Target, a GNAT family acetyltransferase: MIQKRKIRKATLDDIANIQNITKITWNQTYEGLIPSEIQDKFIESAYSNENMEKRVRHSLFLVATVNDRVIGFANFFLRESEAILGAMYISPNEQGKGFGSEILAAALEDLKGVSKIYVEVENGNKTGEAFYQAKGFSLLEEYEDDFYGHILKTKRMVLDNSN

Starting minibinder, 92 residues: MSEEDKKKIEELIEAVEEFAENLEKIEEPIYELDVFKEIIEEIESFEGVSEEDKKKLKAKVRGLAKMAKGSPATKEHKERVKELAEKLKKLL

In silico complex, binder last:
């Protein structure tokens, strides 16, 4: 049976589903890279109800759905002619099915006036890095981030979206 | 440390403290603000500070930017920006 797949802009009604996907997917993605206590601190702040309402209202926020069930999301922040891919997460059971590519493609339609798109990928997140490389992102720089007292080694990647 | 470096560090401390004081007034998600890029560039310009100390300071600034990338400002962001100001003061 072919499931109905859709990419659409998030609404406030999606916030609870986004929060759940984030908690599950962060744990999967960053196990062994970011201590769980630090993961929890960031998630409770950045994905609180108050902050999620502001993010949905003030950024390009897309959800992927299967039969109307939210199974993934991404949000982009725009500044002038640049964008930052702030987060992209797909529910573990739905990974490897092309949803990340579909979300990015849908976002690019809304980002046609943007010349460059940036993303950060933690060293050790090989799946994330490989995905962005396959989509045409290239390595721009590497550095350390002091994230709640934990040193992350981070790759900043860029996609040239100029016409 | 040169007088030029000392002046740059003192001016940066003042700017960081002012940023911390205004941070919770920002309602939009705080992502790679120009202020973070400006702070990193200023740290790079210090001539009398070791490369190891510069690396640690820049890592803290980038960590602050990462905390802000997906969310509006919080009390924890303000605390972390104040910590940056304190670390800059230790250079003096």
């Amino acid at each position: 049976m072919i499931q109905k797949r859709k990419i659409r802009k998030a609404t406030l009604d999606d916030i609870a589903n986004i929060q759940n996907i984030t908690k599950i997917t962060w744990n999967q993605t960053y196990e062994g890279l970011i201590p769980s206590e630090i993961q929890d601190k960031f998630i409770e702040s950045a994905y609180s109800n108050e902050n999620m309402e502001k993010r949905v209202r003030h950024s390009l926020f897309l959800v992927a759905t299967v039969n109307d069930r939210v199974i993934g999301f991404a949000n982009f922040f725009l500044r002038e002619s640049e964008a930052i891919l702030g987060a992209m997460y797909i529910s573990p059971n739905e990974q490897g099915k092309g949803f990340g590519s579909e979300i990015l493609a849908a976002a690019l339609e809304d980002l046609k006036g943007v010349s460059k798109i940036y993303v950060e990928v933690e060293n050790g997140n090989k799946t994330g890095e490989a995905f962005y490389q396959a989509k045409g992102f290239s390595l721009l720089e590497e550095y350390e981030d002091d994230f709640y007292g934990h040193i992350l080694k981070t790759k900043r990647m860029v996609l040239d979206n100029s016409n | 440390m040169s007088e030029e470096d000392k002046k740059k560090i003192e001016e940066l401390i003042e700017a960081v403290e002012e940023f911390a004081e205004n941070l919770e007034k920002i309602e939009e998600p705080i992502y790679e603000l120009d202020v973070f890029k400006e702070i990193i560039e200023e740290i790079e310009s210090f001539e009398g500070v070791s490369e190891e100390d510069k690396k640690k300071l820049k890592a803290k600034v980038r960590g602050l930017a990462k905390m802000a990338k997906g969310s509006p400002a919080t009390k924890e962001h303000k605390e972390r920006v104040k910590e940056l100001a304190e670390k800059l003061k230790k250079l003096l």

The target site includes an acidic strand (Glu144 to Asp146), the neighboring Phe147 and Tyr148, and a hydrophobic patch at Phe77 and Ile84. All structures and binding effects here are computed, and none has been checked by experiment. Each step makes replacements in the reference, the best binder so far, and these carry forward only where stated.

## Step 1

Problem: What does Tyr31Ser/Lys69Gln do in the binder's loops?

Solution: Predicted binding barely changes. Ser31 keeps target Phe77 but loses Ile84, while Gln69 moves from target Gly86 onto both residues, possibly compensating.

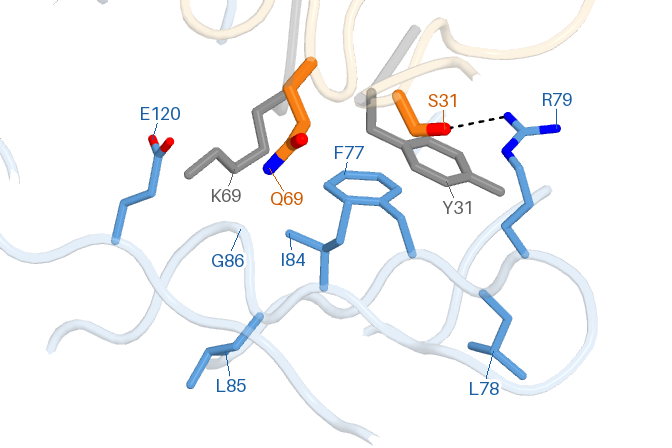
Tyr31Ser/Lys69Gln near target Phe77 and Ile84, with old side chains gray, new ones orange and target residues blue. Only one of the repeated predictions is pictured each time, with dashes for its possible hydrogen bonds; the discussion ignores those that don't recur across predictions.

## Step 2

Problem: How does Arg62Phe/Lys66Tyr fare in helix 3?

Solution: It is expected to hurt. Phe62 retains the packing against target Tyr143 and Asp145. Tyr66 trades salt bridges with target Glu120 and Asp145 for a hydrogen bond to Glu122. Rings may fit this acidic area poorly.

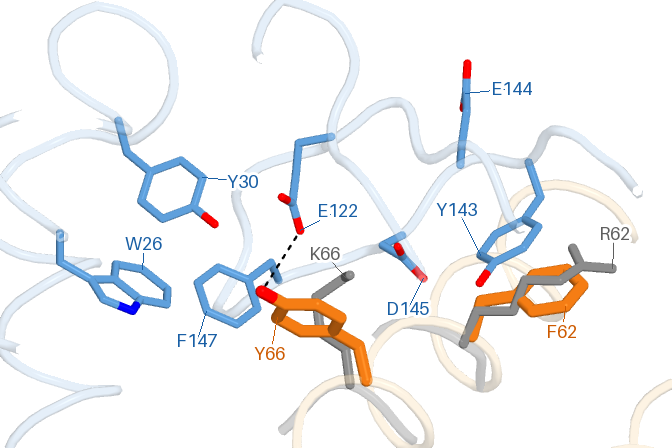
Arg62Phe/Lys66Tyr beside target Glu122, Tyr143 and Asp145.

## Step 3

Problem: What follows from Glu28Lys/Arg80Lys?

Solution: Expected affinity stays similar. Loop position 28 has no lasting target contact with either charge, and position 80, in helix 4, gives up only a glancing touch of target Tyr148.

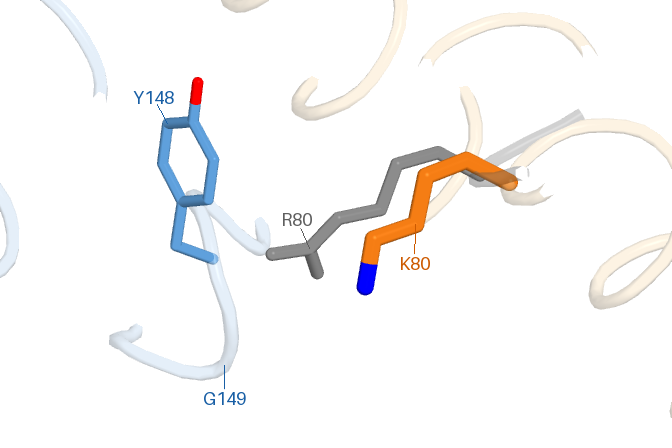
Arg80Lys near target Tyr148.

## Step 4

Problem: What does reversing charges with Glu32Arg/Lys66Asp do?

Solution: The modelled interaction holds about level. Loop residue 32 loses its salt bridge to target Arg156, and Asp66 faces target Asp145 with a like charge. New contacts may compensate: binder Ile30 meets target Phe77 and Arg79, and binder Gly63 hydrogen-bonds to target Asp145.

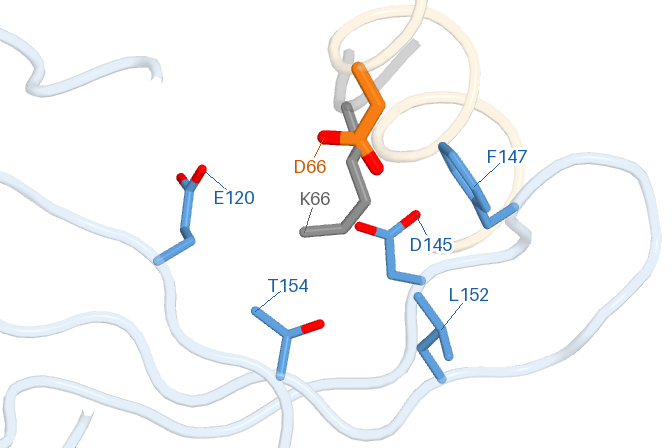
Lys66Asp among target Glu120, Asp145 and Phe147.

## Step 5

Problem: How does Arg62Gly/Glu76Met affect the complex?

Solution: It is predicted to destabilize it. Met76, in helix 4, still rests against target Tyr148, but Gly62 gives up the packing on target Tyr143 and Asp145. Glycine may also loosen helix 3.

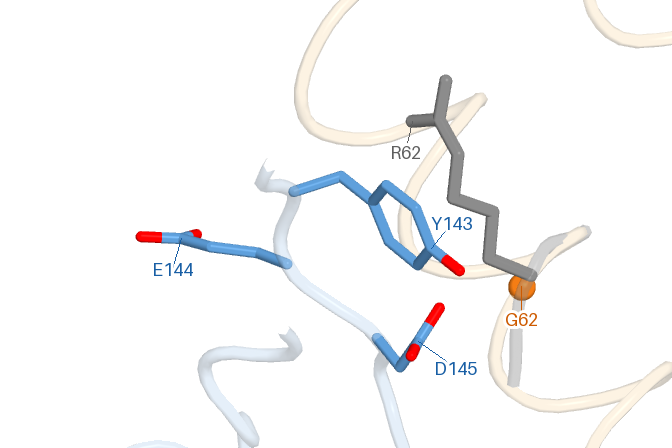
Arg62Gly beside target Tyr143 and Asp145.

## Step 6

Problem: What comes of Asp34Ser/Arg80Met?

Solution: It is predicted to bind about equally well. Ser34, in helix 2, drops the salt bridge to target Arg79, which suggests that this pairing is dispensable. Met80 finds no stable partner.

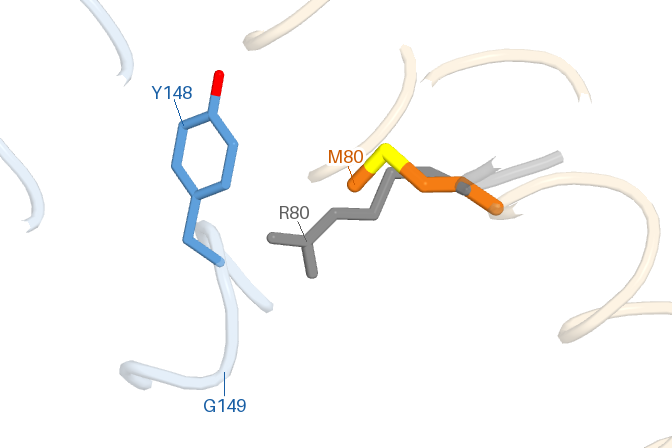
Arg80Met near target Tyr148.

## Step 7

Problem: What does Lys60Leu/Gly63Ala do in helix 3?

Solution: It is expected to hurt greatly, and the binder can no longer be placed reliably. Lys60 had a salt bridge to target Asp146, and Gly63 lay close to target Asp145 through Phe147, where even a methyl group may not fit.

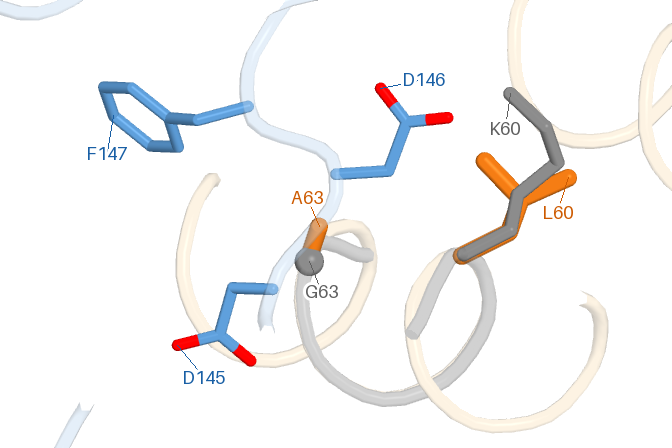
Lys60Leu/Gly63Ala by target Asp145, Asp146 and Phe147.

## Step 8

Problem: How does Leu33Phe/Pro72Ala fare in the loops?

Solution: Predicted affinity is essentially unchanged. Phe33 gains packing on target Ile84 and Tyr118, while Ala72 exchanges packing on target Asn51 and Lys54 for a backbone hydrogen bond to Asn51. Gains and losses may cancel.

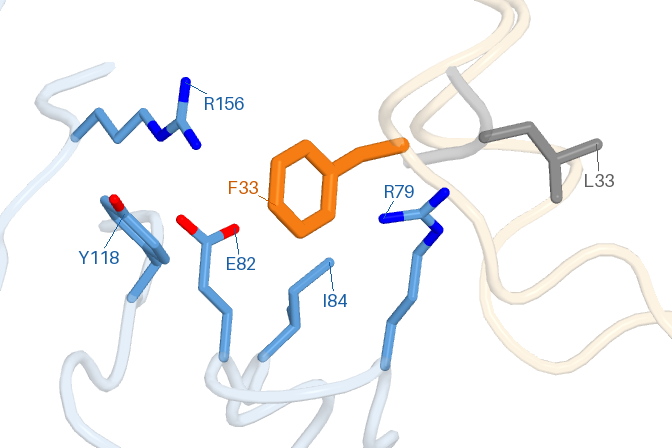
Leu33Phe near target Ile84 and Tyr118.

## Step 9

Problem: What follows from Ala68Met/Arg80Trp?

Solution: It is predicted to bind better and becomes the reference. Trp80 lies against target Tyr148, which arginine only grazed, while Met68 in helix 3 makes no lasting target contact. Aromatic packing is a plausible cause, though neither replacement is tested alone.

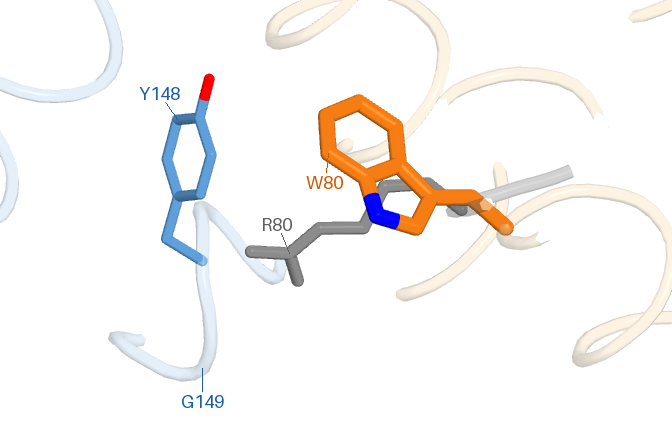
Arg80Trp near target Tyr148.

## Step 10

Problem: What does Tyr31Leu/Gly70Trp do in the loops?

Solution: The modelled interaction gets weaker. Leu31 keeps target Phe77, and Trp70 adds packing around target Phe42, Ala46 and Arg55. However, binder Glu32 loses target Ile84 and Arg156, so the large ring may displace that loop.

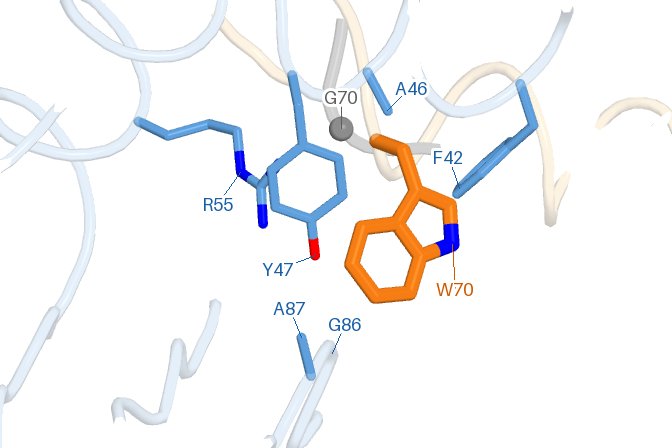
Gly70Trp among target Phe42, Ala46 and Arg55.

## Step 11

Problem: How does Arg62Tyr/Lys66Trp fare in helix 3?

Solution: It is expected to reduce affinity. Tyr62 preserves arginine's packing partners. Trp66 reaches target Trp26 but forfeits salt bridges to Glu120, Glu122 and Asp145, again suggesting that a bulky ring suits this acidic cluster poorly.

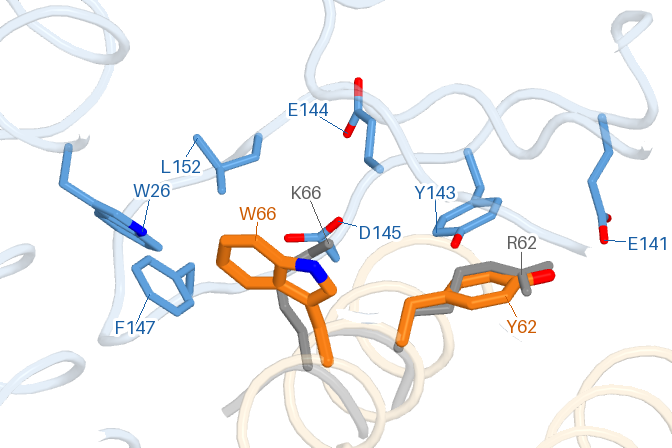
Arg62Tyr/Lys66Trp beside target Trp26, Tyr143 and Asp145.

## Step 12

Problem: What comes of Arg62Ile/Gly63Val?

Solution: It is predicted to bind far worse, with no dependable placement on the target. Valine probably crowds target Asp145 and Asp146, which glycine just brushed, and both new side chains branch near the backbone, which can strain a helix.

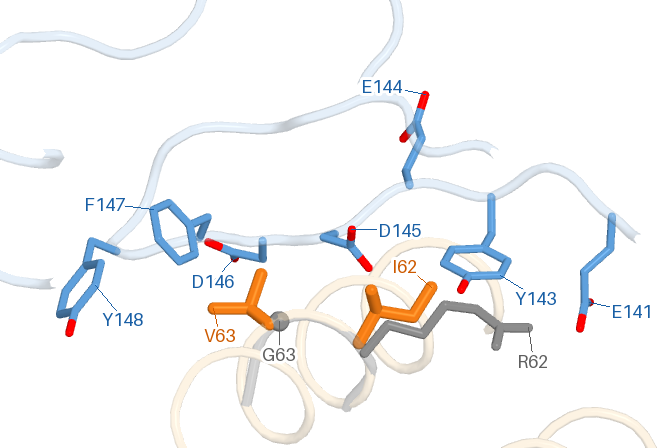
Arg62Ile/Gly63Val overlaid on the reference pose, by target Tyr143, Asp145 and Asp146.

## Step 13

Problem: How does Asp34Val/Ala59Gly affect the complex?

Solution: It is predicted to destabilize it. Val34 loses target Arg79. Gly59, in helix 3, keeps its backbone hydrogen bond to target Asp146 but stops packing on Glu144. Since losing the Arg79 bridge is tolerated in step 6, the missing methyl group is a reasonable suspect.

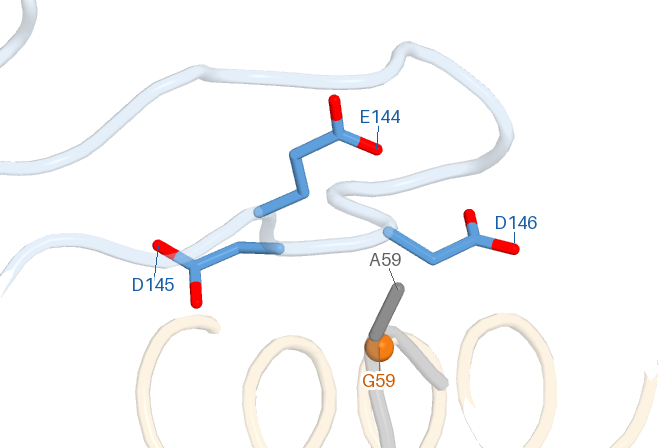
Ala59Gly beside target Glu144 and Asp146.

## Step 14

Problem: What follows from Tyr31Phe/Gly63Met?

Solution: It is expected to reduce affinity sharply, leaving the bound arrangement uncertain. Phe31 retains the ring that met target Phe77, so the likelier cause is methionine where glycine closely approached the target's acidic strand.

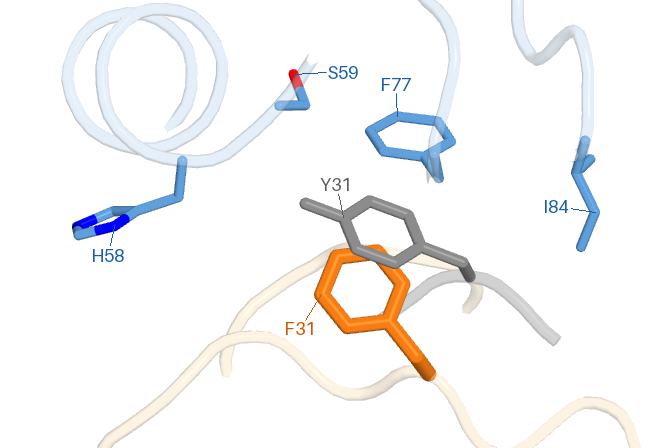
Tyr31Phe overlaid on the reference pose, near target Phe77 and Ile84.

## Step 15

Problem: What does Met67Glu/Lys69Val do?

Solution: The modelled interaction gets much weaker. Glu67, in helix 3, keeps target Tyr148 but loses Phe147, and Val69, like lysine, hardly reaches the target. Binder Glu32 also loses target Ile84 and Arg156. A carboxylate may be costly beside aromatic rings and an acidic strand.

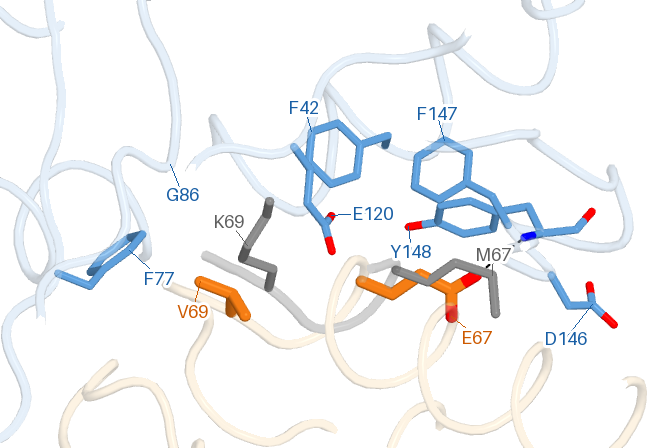
Met67Glu/Lys69Val with target Phe77, Phe147 and Tyr148.

## Step 16

Problem: How does Tyr31Val/Lys66Tyr fare?

Solution: It is predicted to bind worse. Val31 keeps target Phe77 and adds Arg79. Tyr66 sits against target Phe42 and Phe147 without lysine's salt bridges, and binder Arg62 slips off target Asp145, consistent with too much bulk at position 66.

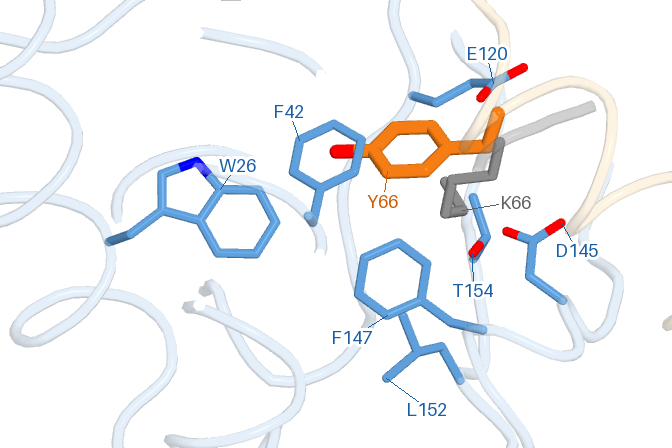
Lys66Tyr among target Phe42, Asp145 and Phe147.

## Step 17

Problem: What comes of Glu32Ala/Gly70Ser in the loops?

Solution: It is expected to hurt. Ala32 loses target Arg79, Ile84 and Arg156, Ser70 presses on target Arg55, and binder Tyr31 leaves target Phe77. Step 4 tolerates losing Glu32, so a side chain at position 70 may share the blame.

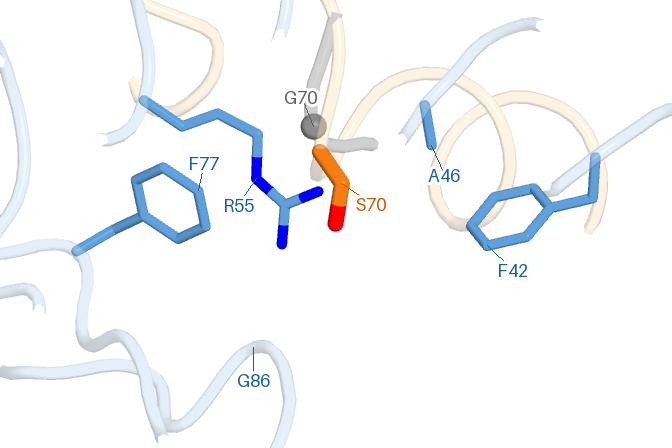
Gly70Ser near target Ala46 and Arg55.

## Step 18

Problem: What does Tyr31Asn/Lys69Phe do in the loops?

Solution: It is expected to enhance affinity and becomes the reference. Asn31 still meets target Phe77, while Phe69 settles onto target Phe77, Ile84 and Gly86, replacing lysine's faint contacts. Covering this hydrophobic patch with a ring probably helps, though Asn31 may contribute.

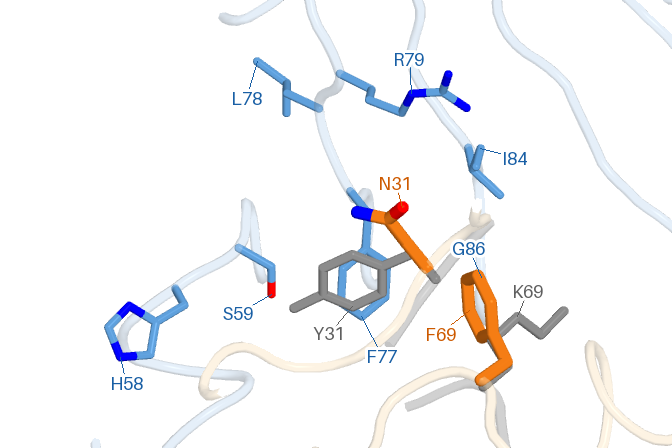
Tyr31Asn/Lys69Phe beside target Phe77, Ile84 and Gly86.

## What this target wants

The best design carries Tyr31Asn/Ala68Met/Lys69Phe/Arg80Trp. It is predicted to bind far better than the starting binder, with a confidently modelled interface.

Final sequence: MSEEDKKKIEELIEAVEEFAENLEKIEEPINELDVFKEIIEEIESFEGVSEEDKKKLKAKVRGLAKMMFGSPATKEHKEWVKELAEKLKKLL

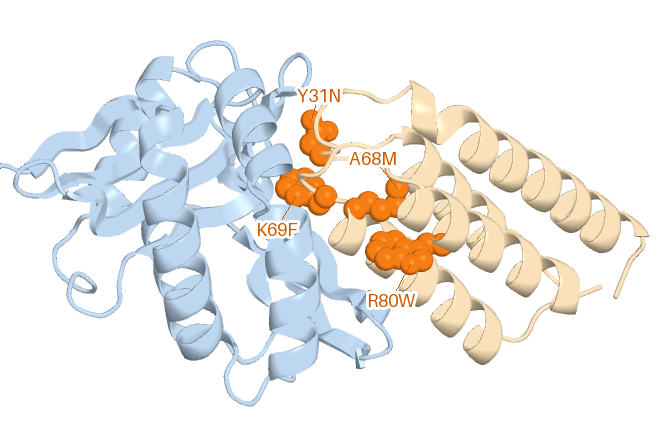
The final complex, with the target pale blue, the binder pale orange and the replaced side chains as orange spheres.

The predictions favor a binder whose helix 3 lies close along the target's acidic strand. That means glycine at 63, alanine at 59 with its backbone bonded to target Asp146, and arginine at 62 against target Tyr143. Binder Lys55 pairs with target Glu144, binder Lys66 reaches target Glu120, Glu122 and Asp145, and the binder's nonpolar Met67 covers target Phe147 and Tyr148.

Around that helix, they favor aromatic side chains on the binder: Phe69 on the target's Phe77 and Ile84 patch, and Trp80 on target Tyr148. Binder position 31 accepts smaller polar residues.

They disfavor any side chain at binder position 63 most strongly, along with the pairing of Glu67 and Val69. Rings at 66, side chains at 70 and glycine at 59 or 62 also accompany weaker predicted binding. Because replacements come in pairs throughout, each preference for a single position remains an inference.